User: The target is a helix-turn-helix domain protein from an unclassified Pelotomaculum.

Target sequence: MPERAILKKHREKLGLTQQQVADIASINIRQYQRFESGERRISGTSFRIGAAIADILELDVHELVYNHTVEAYLKEKKEMERLKNQSEEE

Starting nanobody, numbered sequentially along its chain: EVQLVESGGGLVQPGGSLRLSCAASGGTFSIKFVGWFRQAPGKEREFVAAINRALGGTAYADSVKGRFTISADNSKNTAYLQMNSLKPEDTAVYYCAKFGASGGSDWGQGTLVTVSS

In silico complex, binder last:
Amino acid sequence: MPERAILKKHREKLGLTQQQVADIASINIRQYQRFESGERRISGTSFRIGAAIADILELDVHELVYNHTVEAYLKEKKEMERLKNQSEEE
Amino acid sequence: EVQLVESGGGLVQPGGSLRLSCAASGGTFSIKFVGWFRQAPGKEREFVAAINRALGGTAYADSVKGRFTISADNSKNTAYLQMNSLKPEDTAVYYCAKFGASGGSDWGQGTLVTVSS
Repeated sequence: MPERAILKKHREKLGLTQQQVADIASINIRQYQRFESGERRISGTSFRIGAAIADILELDVHELVYNHTVEAYLKEKKEMERLKNQSEEE
Repeated sequence: EVQLVESGGGLVQPGGSLRLSCAASGGTFSIKFVGWFRQAPGKEREFVAAINRALGGTAYADSVKGRFTISADNSKNTAYLQMNSLKPEDTAVYYCAKFGASGGSDWGQGTLVTVSS
């Protein structure tokens, strides 16, 4: 699931509008909308803003970063090991 | 871990006012974001208001905007929800919750607000 969709899912679970998240995070609504459109990543903004959005949406900032970079790497590594084990059975 | 405890609910006539309190216990003031949610019988929980205790940003549900005011007293580790011009549709159990990077909201027992003649 892409980051923009994770942000949207958690915001809607809490019943918050994009304007409400922006107001709580003390940023402009257009700054927030860039994250949900995918124009911008949490990892590409200031730490203050990224941490605030993650806290408001009840997301672990480390999971957001891993889901884009490290998590993708770990998934690929696990798949490579599964394929290795499968070929050894052949 | 810091617990949030709601208080201040009660029975009030339409047009009346109540002030709810959300106090932190068991620790120092470390909670950045505090929110109020409410749940009426047979309905889903809905967002009411939230405050950024560090920077002062606030947000409100459209249904309470102009009538409710959220505030915080950082020296007392307490957030308040001032509810004015109360209506029967405001009847619900009100919950406060902290927002955090490592945890979801932990719901307490809540405080019941009944608005009725």

Model: All structures here are computed, and every change in binding reflects a model's assessment of the interface, not a measurement.

User: What does K32R/F99H/S105V do to the nanobody? K32 in CDR1 has no steady contact, while in CDR3, F99 rests on target I56 and S105 grazes target E58.

Model: Predicted binding is weaker, so the start remains the working design. The model cannot place this variant reliably, leaving no contacts to single out a cause.

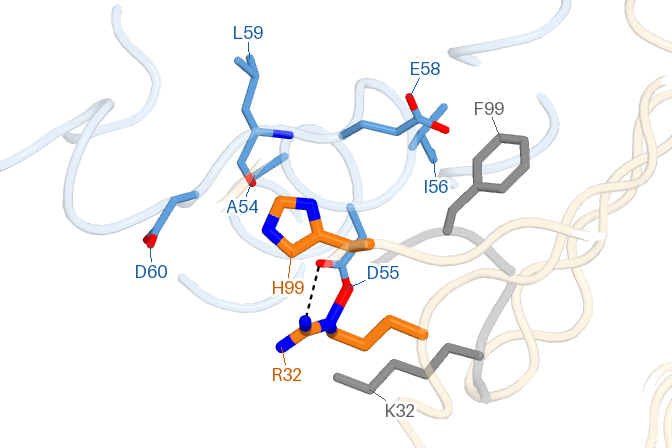
F99H and K32R near target D55, I56 and E58, with old side chains gray, new ones orange and target residues blue. Only one of the repeated predictions is pictured each time, with dashes for its possible hydrogen bonds; some don't hold up in repeat predictions, and the text doesn't count them.

User: How about F33V? This CDR1 ring lies against target I24, A52, D55 and I56.

Model: Predicted binding is about the same, and F33 stays. Valine reaches only I24, and the binder also loses contact with target L14 and S26. The ring's wider reach seems dispensable here.

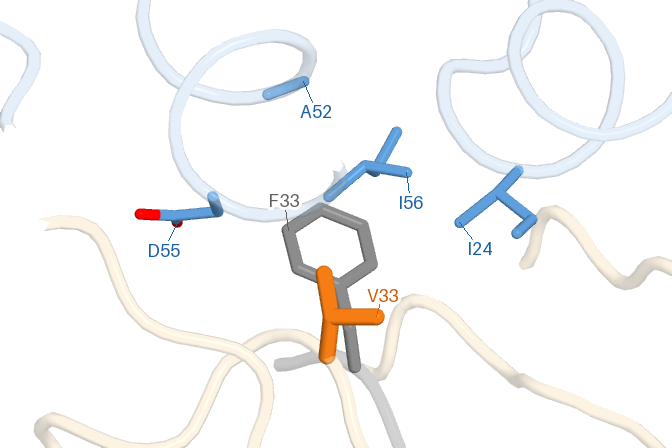
F33V with target I24, A52, D55 and I56.

User: And T28D/L55M/T58I? T28 in CDR1 has no regular partner. In CDR2, L55 leans on target S26 and T58 brushes target D23.

Model: This variant comes out ahead in the prediction and becomes the working design. D28 is still unengaged, M55 leans on S26 and I58 brushes D23, so the contacts do not explain the gain.

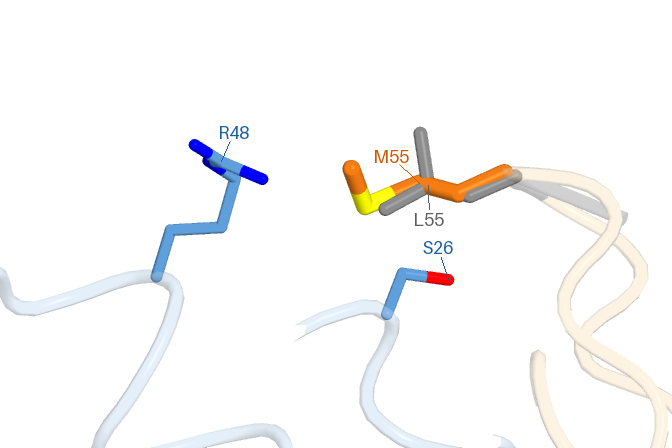
L55M with target S26 and R48.

User: What about M55N/F99L/G100H? M55 touches target S26, F99 touches target I56, and G100 in CDR3 hydrogen-bonds to target D55, backbone to backbone.

Model: It falls behind in the prediction and is dropped. Yet N55 hydrogen-bonds to S26, L99 meets I56 and E58, H100 keeps the backbone bond, and binder A101 gains contacts with target A54 and D55. Added contacts need not mean a better interface, and the cause is unclear.

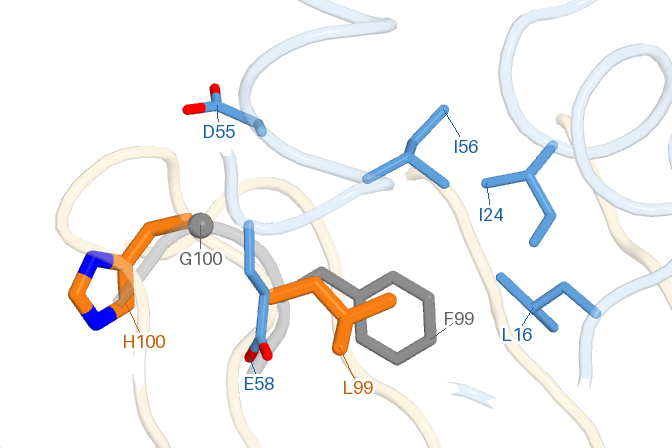
F99L and G100H near target D55, I56 and E58.

User: How does A54I/A101G/S102G fare? Binder A54 in CDR2 and S102 in CDR3 make no lasting contact, and A101 skims target E58.

Model: Predicted binding holds roughly level, so the working design stands. None of the new residues engages the target, which may explain it, although binder N52 now presses against target I24.

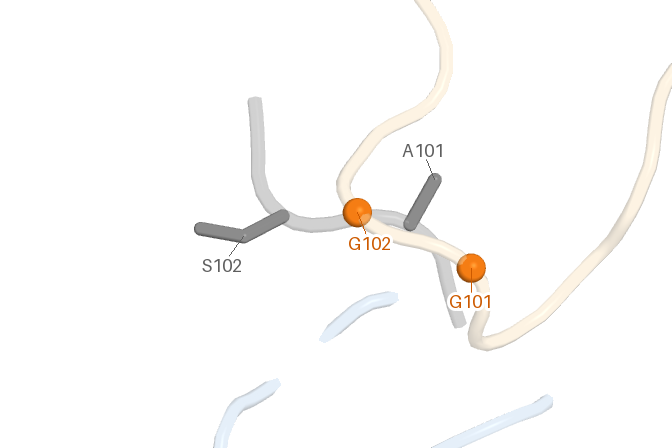
S102G and A101G, with no target residue close enough to draw.

User: What happens with A59R? This CDR2 alanine sits against Q20 and I24 on a target helix.

Model: Predicted binding is far weaker, and alanine stays. The variant has no dependable modelled placement. A long, charged side chain probably cannot fit where a methyl group meets the helix.

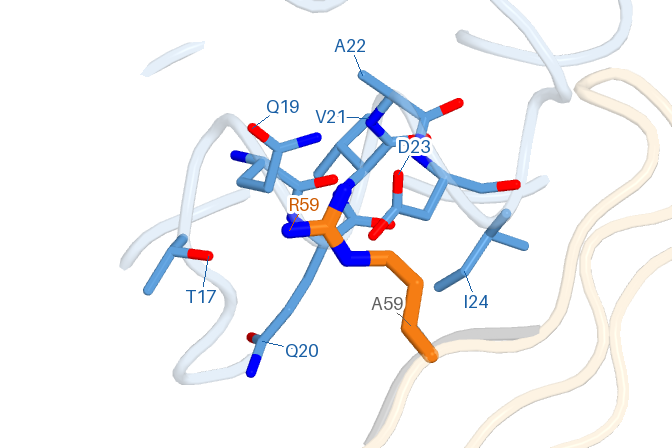
A59R laid onto the earlier design's pose, near target Q20, D23 and I24.

User: And F99R/G100R/S102G in CDR3? F99 touches target I56, G100 has its backbone bond to target D55, and S102 has no partner.

Model: Predicted binding is stronger, making this the working design. R99 hydrogen-bonds to the backbone of D55 and I56, lies against D55 and E58, and forms a salt bridge with E58. R100 loses the glycine's bond, G102 grazes target D60, and binder G104 gains a backbone bond to E58. Arginine plausibly suits this acidic helix end and its backbone carbonyls, though the three replacements cannot be separated.

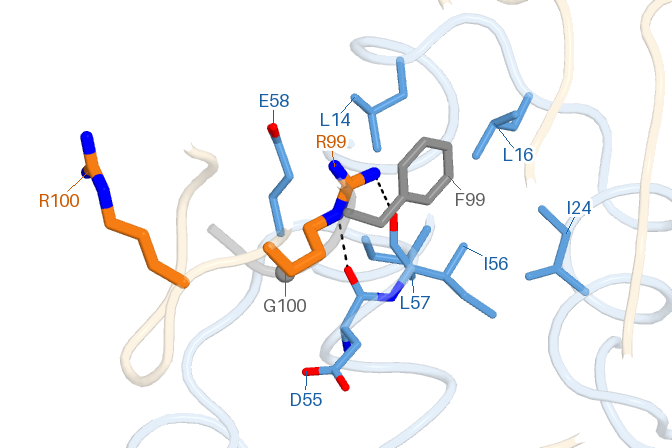
F99R and G100R near target D55, I56 and E58.

User: What about A101G alone? A101 now has no steady contact with the target.

Model: It comes out ahead in the prediction and is carried forward. G101 has no partner either, and both R99's salt bridge and G104's backbone bond to target E58 disappear, so the contacts offer no explanation. Glycine may let this loop settle more comfortably, but the same replacement belonged to a neutral variant earlier, so any benefit may depend on context.

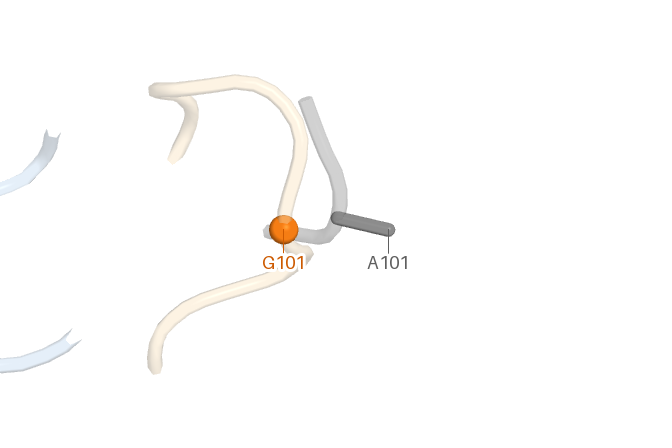
A101G, with no target residue within drawing range.

User: What does S105G do? The serine now hydrogen-bonds to target E58.

Model: The variant drops far behind in the prediction, and serine is kept. Glycine loses that bond, and binder R99 loses its bonds to the backbone of target D55 and I56. The hydroxyl probably helps hold CDR3 where the arginine can reach them.

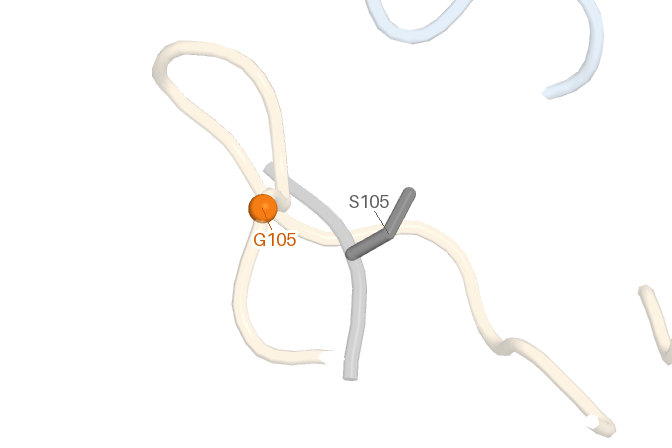
S105G, with the old binder laid onto the new pose and no target residue near enough to show.

User: How about F33L? At this point F33 rests on target I24 and I56.

Model: Predicted binding is essentially unchanged, and F33 remains. Leucine touches target D55 and I56 instead. As with valine, a smaller hydrophobic side chain appears sufficient.

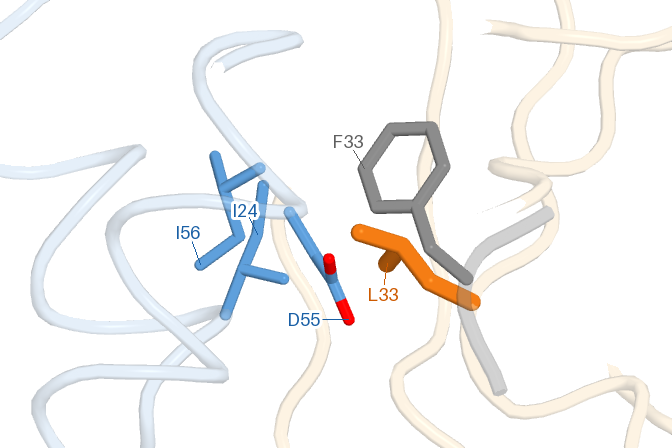
F33L with target I24, D55 and I56.

User: And R53Q, at a CDR2 position with no regular target contact?

Model: The prediction is about even, so R53 stays. Glutamine finds no partner either, suggesting that this charge contributes little.

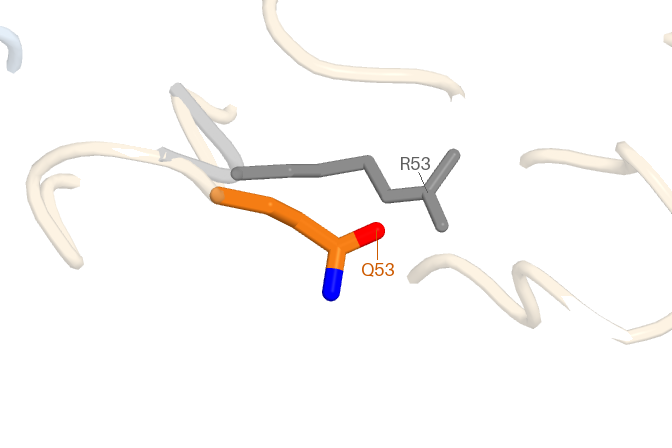
R53Q, with no target residue close enough to appear.

User: What about F33Y/G103Y/S105Y? F33 touches target I24 and I56, G103 in CDR3 skims the target's E58, L59 and D60 loop, and S105 bonds to E58.

Model: Predicted binding is much weaker, and the variant is set aside. Y33 keeps the ring's contacts and Y103 rests on D60. Y105 lies against E58 and takes over the backbone bonds to target D55 and I56, while binder R99 shifts to a salt bridge with D55 and a bond to the L59 backbone. Bulk in CDR3 may displace the arginine, but no single tyrosine can be blamed.

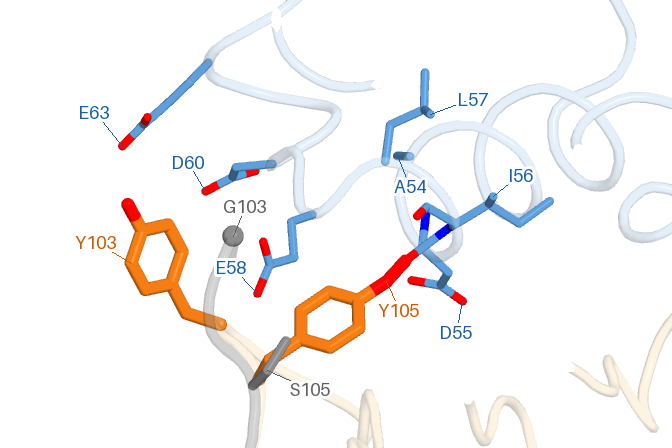
S105Y and G103Y near target D55, I56, E58 and D60.

User: How does A59L fare, at the alanine facing target Q20 and I24?

Model: It lands far behind in the prediction, so A59 is retained. Again the model finds no trustworthy arrangement. Since leucine is uncharged, size is the likely problem it shares with arginine.

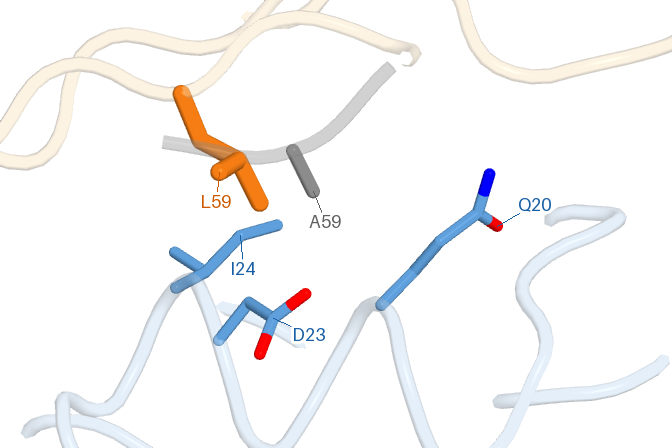
A59L with target Q20, D23 and I24.

User: And S105H, replacing the serine that bonds to target E58?

Model: Predicted binding is weaker, and S105 stays. H105 bonds to the target D55 backbone, lies against E58 and bonds to it through its own backbone. Binder W107 also bonds to E58. However, R99 trades its backbone bonds to target D55 and I56 for a salt bridge with D55. Glycine, tyrosine and histidine at 105 all accompany the loss of those bonds, suggesting that serine supports the arginine's placement.

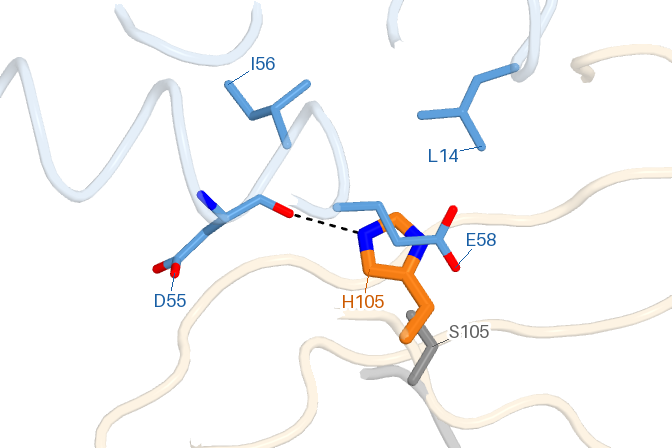
S105H with target L14, D55, I56 and E58.

User: What about R99S/G103L/G104A? R99 bonds to the target D55 and I56 backbone and touches D55 and E58. Both glycines skim E58, and G103 also brushes target L59 and D60.

Model: This one comes out well behind in the prediction and is not kept. S99 touches only D55, L103 reaches target K13, L14 and E58, and A104 has no partner. Binder S105 also loses its bond to E58. Shortening the arginine and stiffening the glycine stretch could both contribute.

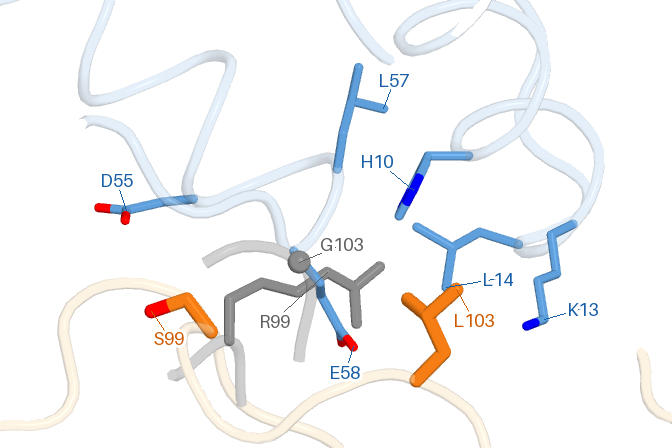
G103L and R99S near target K13, L14, D55 and E58, with the old binder laid onto the new pose.

User: What does K32N do? The CDR1 lysine just grazes target D55.

Model: Predicted binding is stronger, and the replacement is kept. N32 nestles against target A52 and D55 and hydrogen-bonds to D55. A short amide probably fits this helix face better than a long, flexible lysine, despite giving up a positive charge.

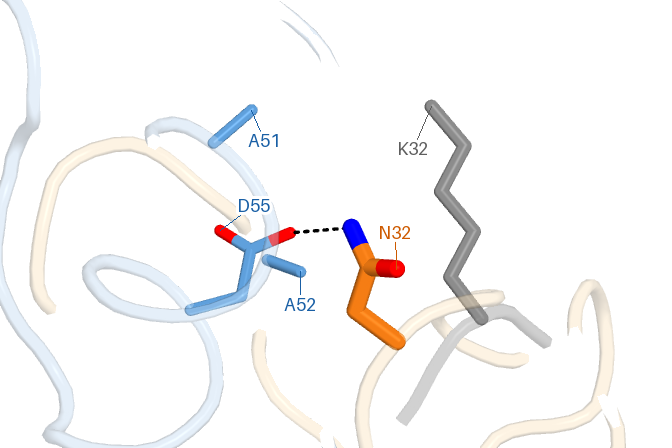
K32N with target A51, A52 and D55.

User: Which design is best overall?

Model: The working design with T28D/K32N/L55M/T58I/F99R/G100R/A101G/S102G. Its predicted binding is far stronger than the start's, and its interface is confidently modelled.

Final sequence: EVQLVESGGGLVQPGGSLRLSCAASGGDFSINFVGWFRQAPGKEREFVAAINRAMGGIAYADSVKGRFTISADNSKNTAYLQMNSLKPEDTAVYYCAKRRGGGGSDWGQGTLVTVSS

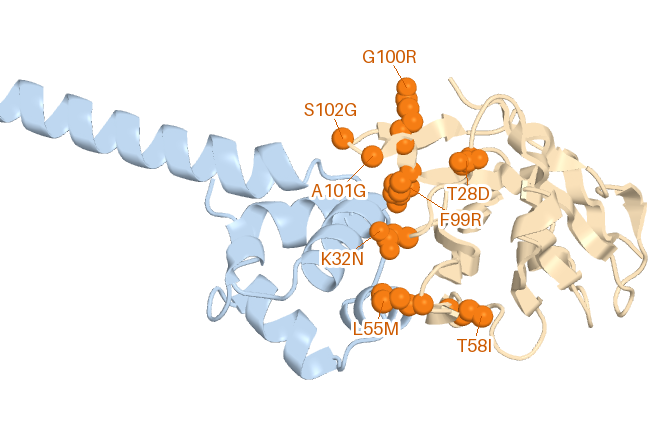
The whole final complex, with the target pale blue, the binder pale orange and side chains that differ from the start as orange spheres.

User: What does this target want from a binder?

Model: The predictions favor covering two patches. Around target Q20 and I24, they favor a small side chain at binder position 59 and a hydrophobic one at 33, which need not be aromatic. Binder F47, A50, N52 and Y60 also hold this patch, though they are never varied, and M55 lies against target A25, S26 and R48.

Around target D55, I56 and E58, they favor well-placed hydrogen bonds: asparagine at binder position 32, serine at 105 and probably arginine at 99, which is never changed alone. The glycine-rich CDR3 may help these last two settle into place.

The predictions argue against enlarging position 59, replacing S105 and, less certainly, adding bulk at 103. Extra contacts or salt bridges alone are a poor guide to which variant comes out ahead.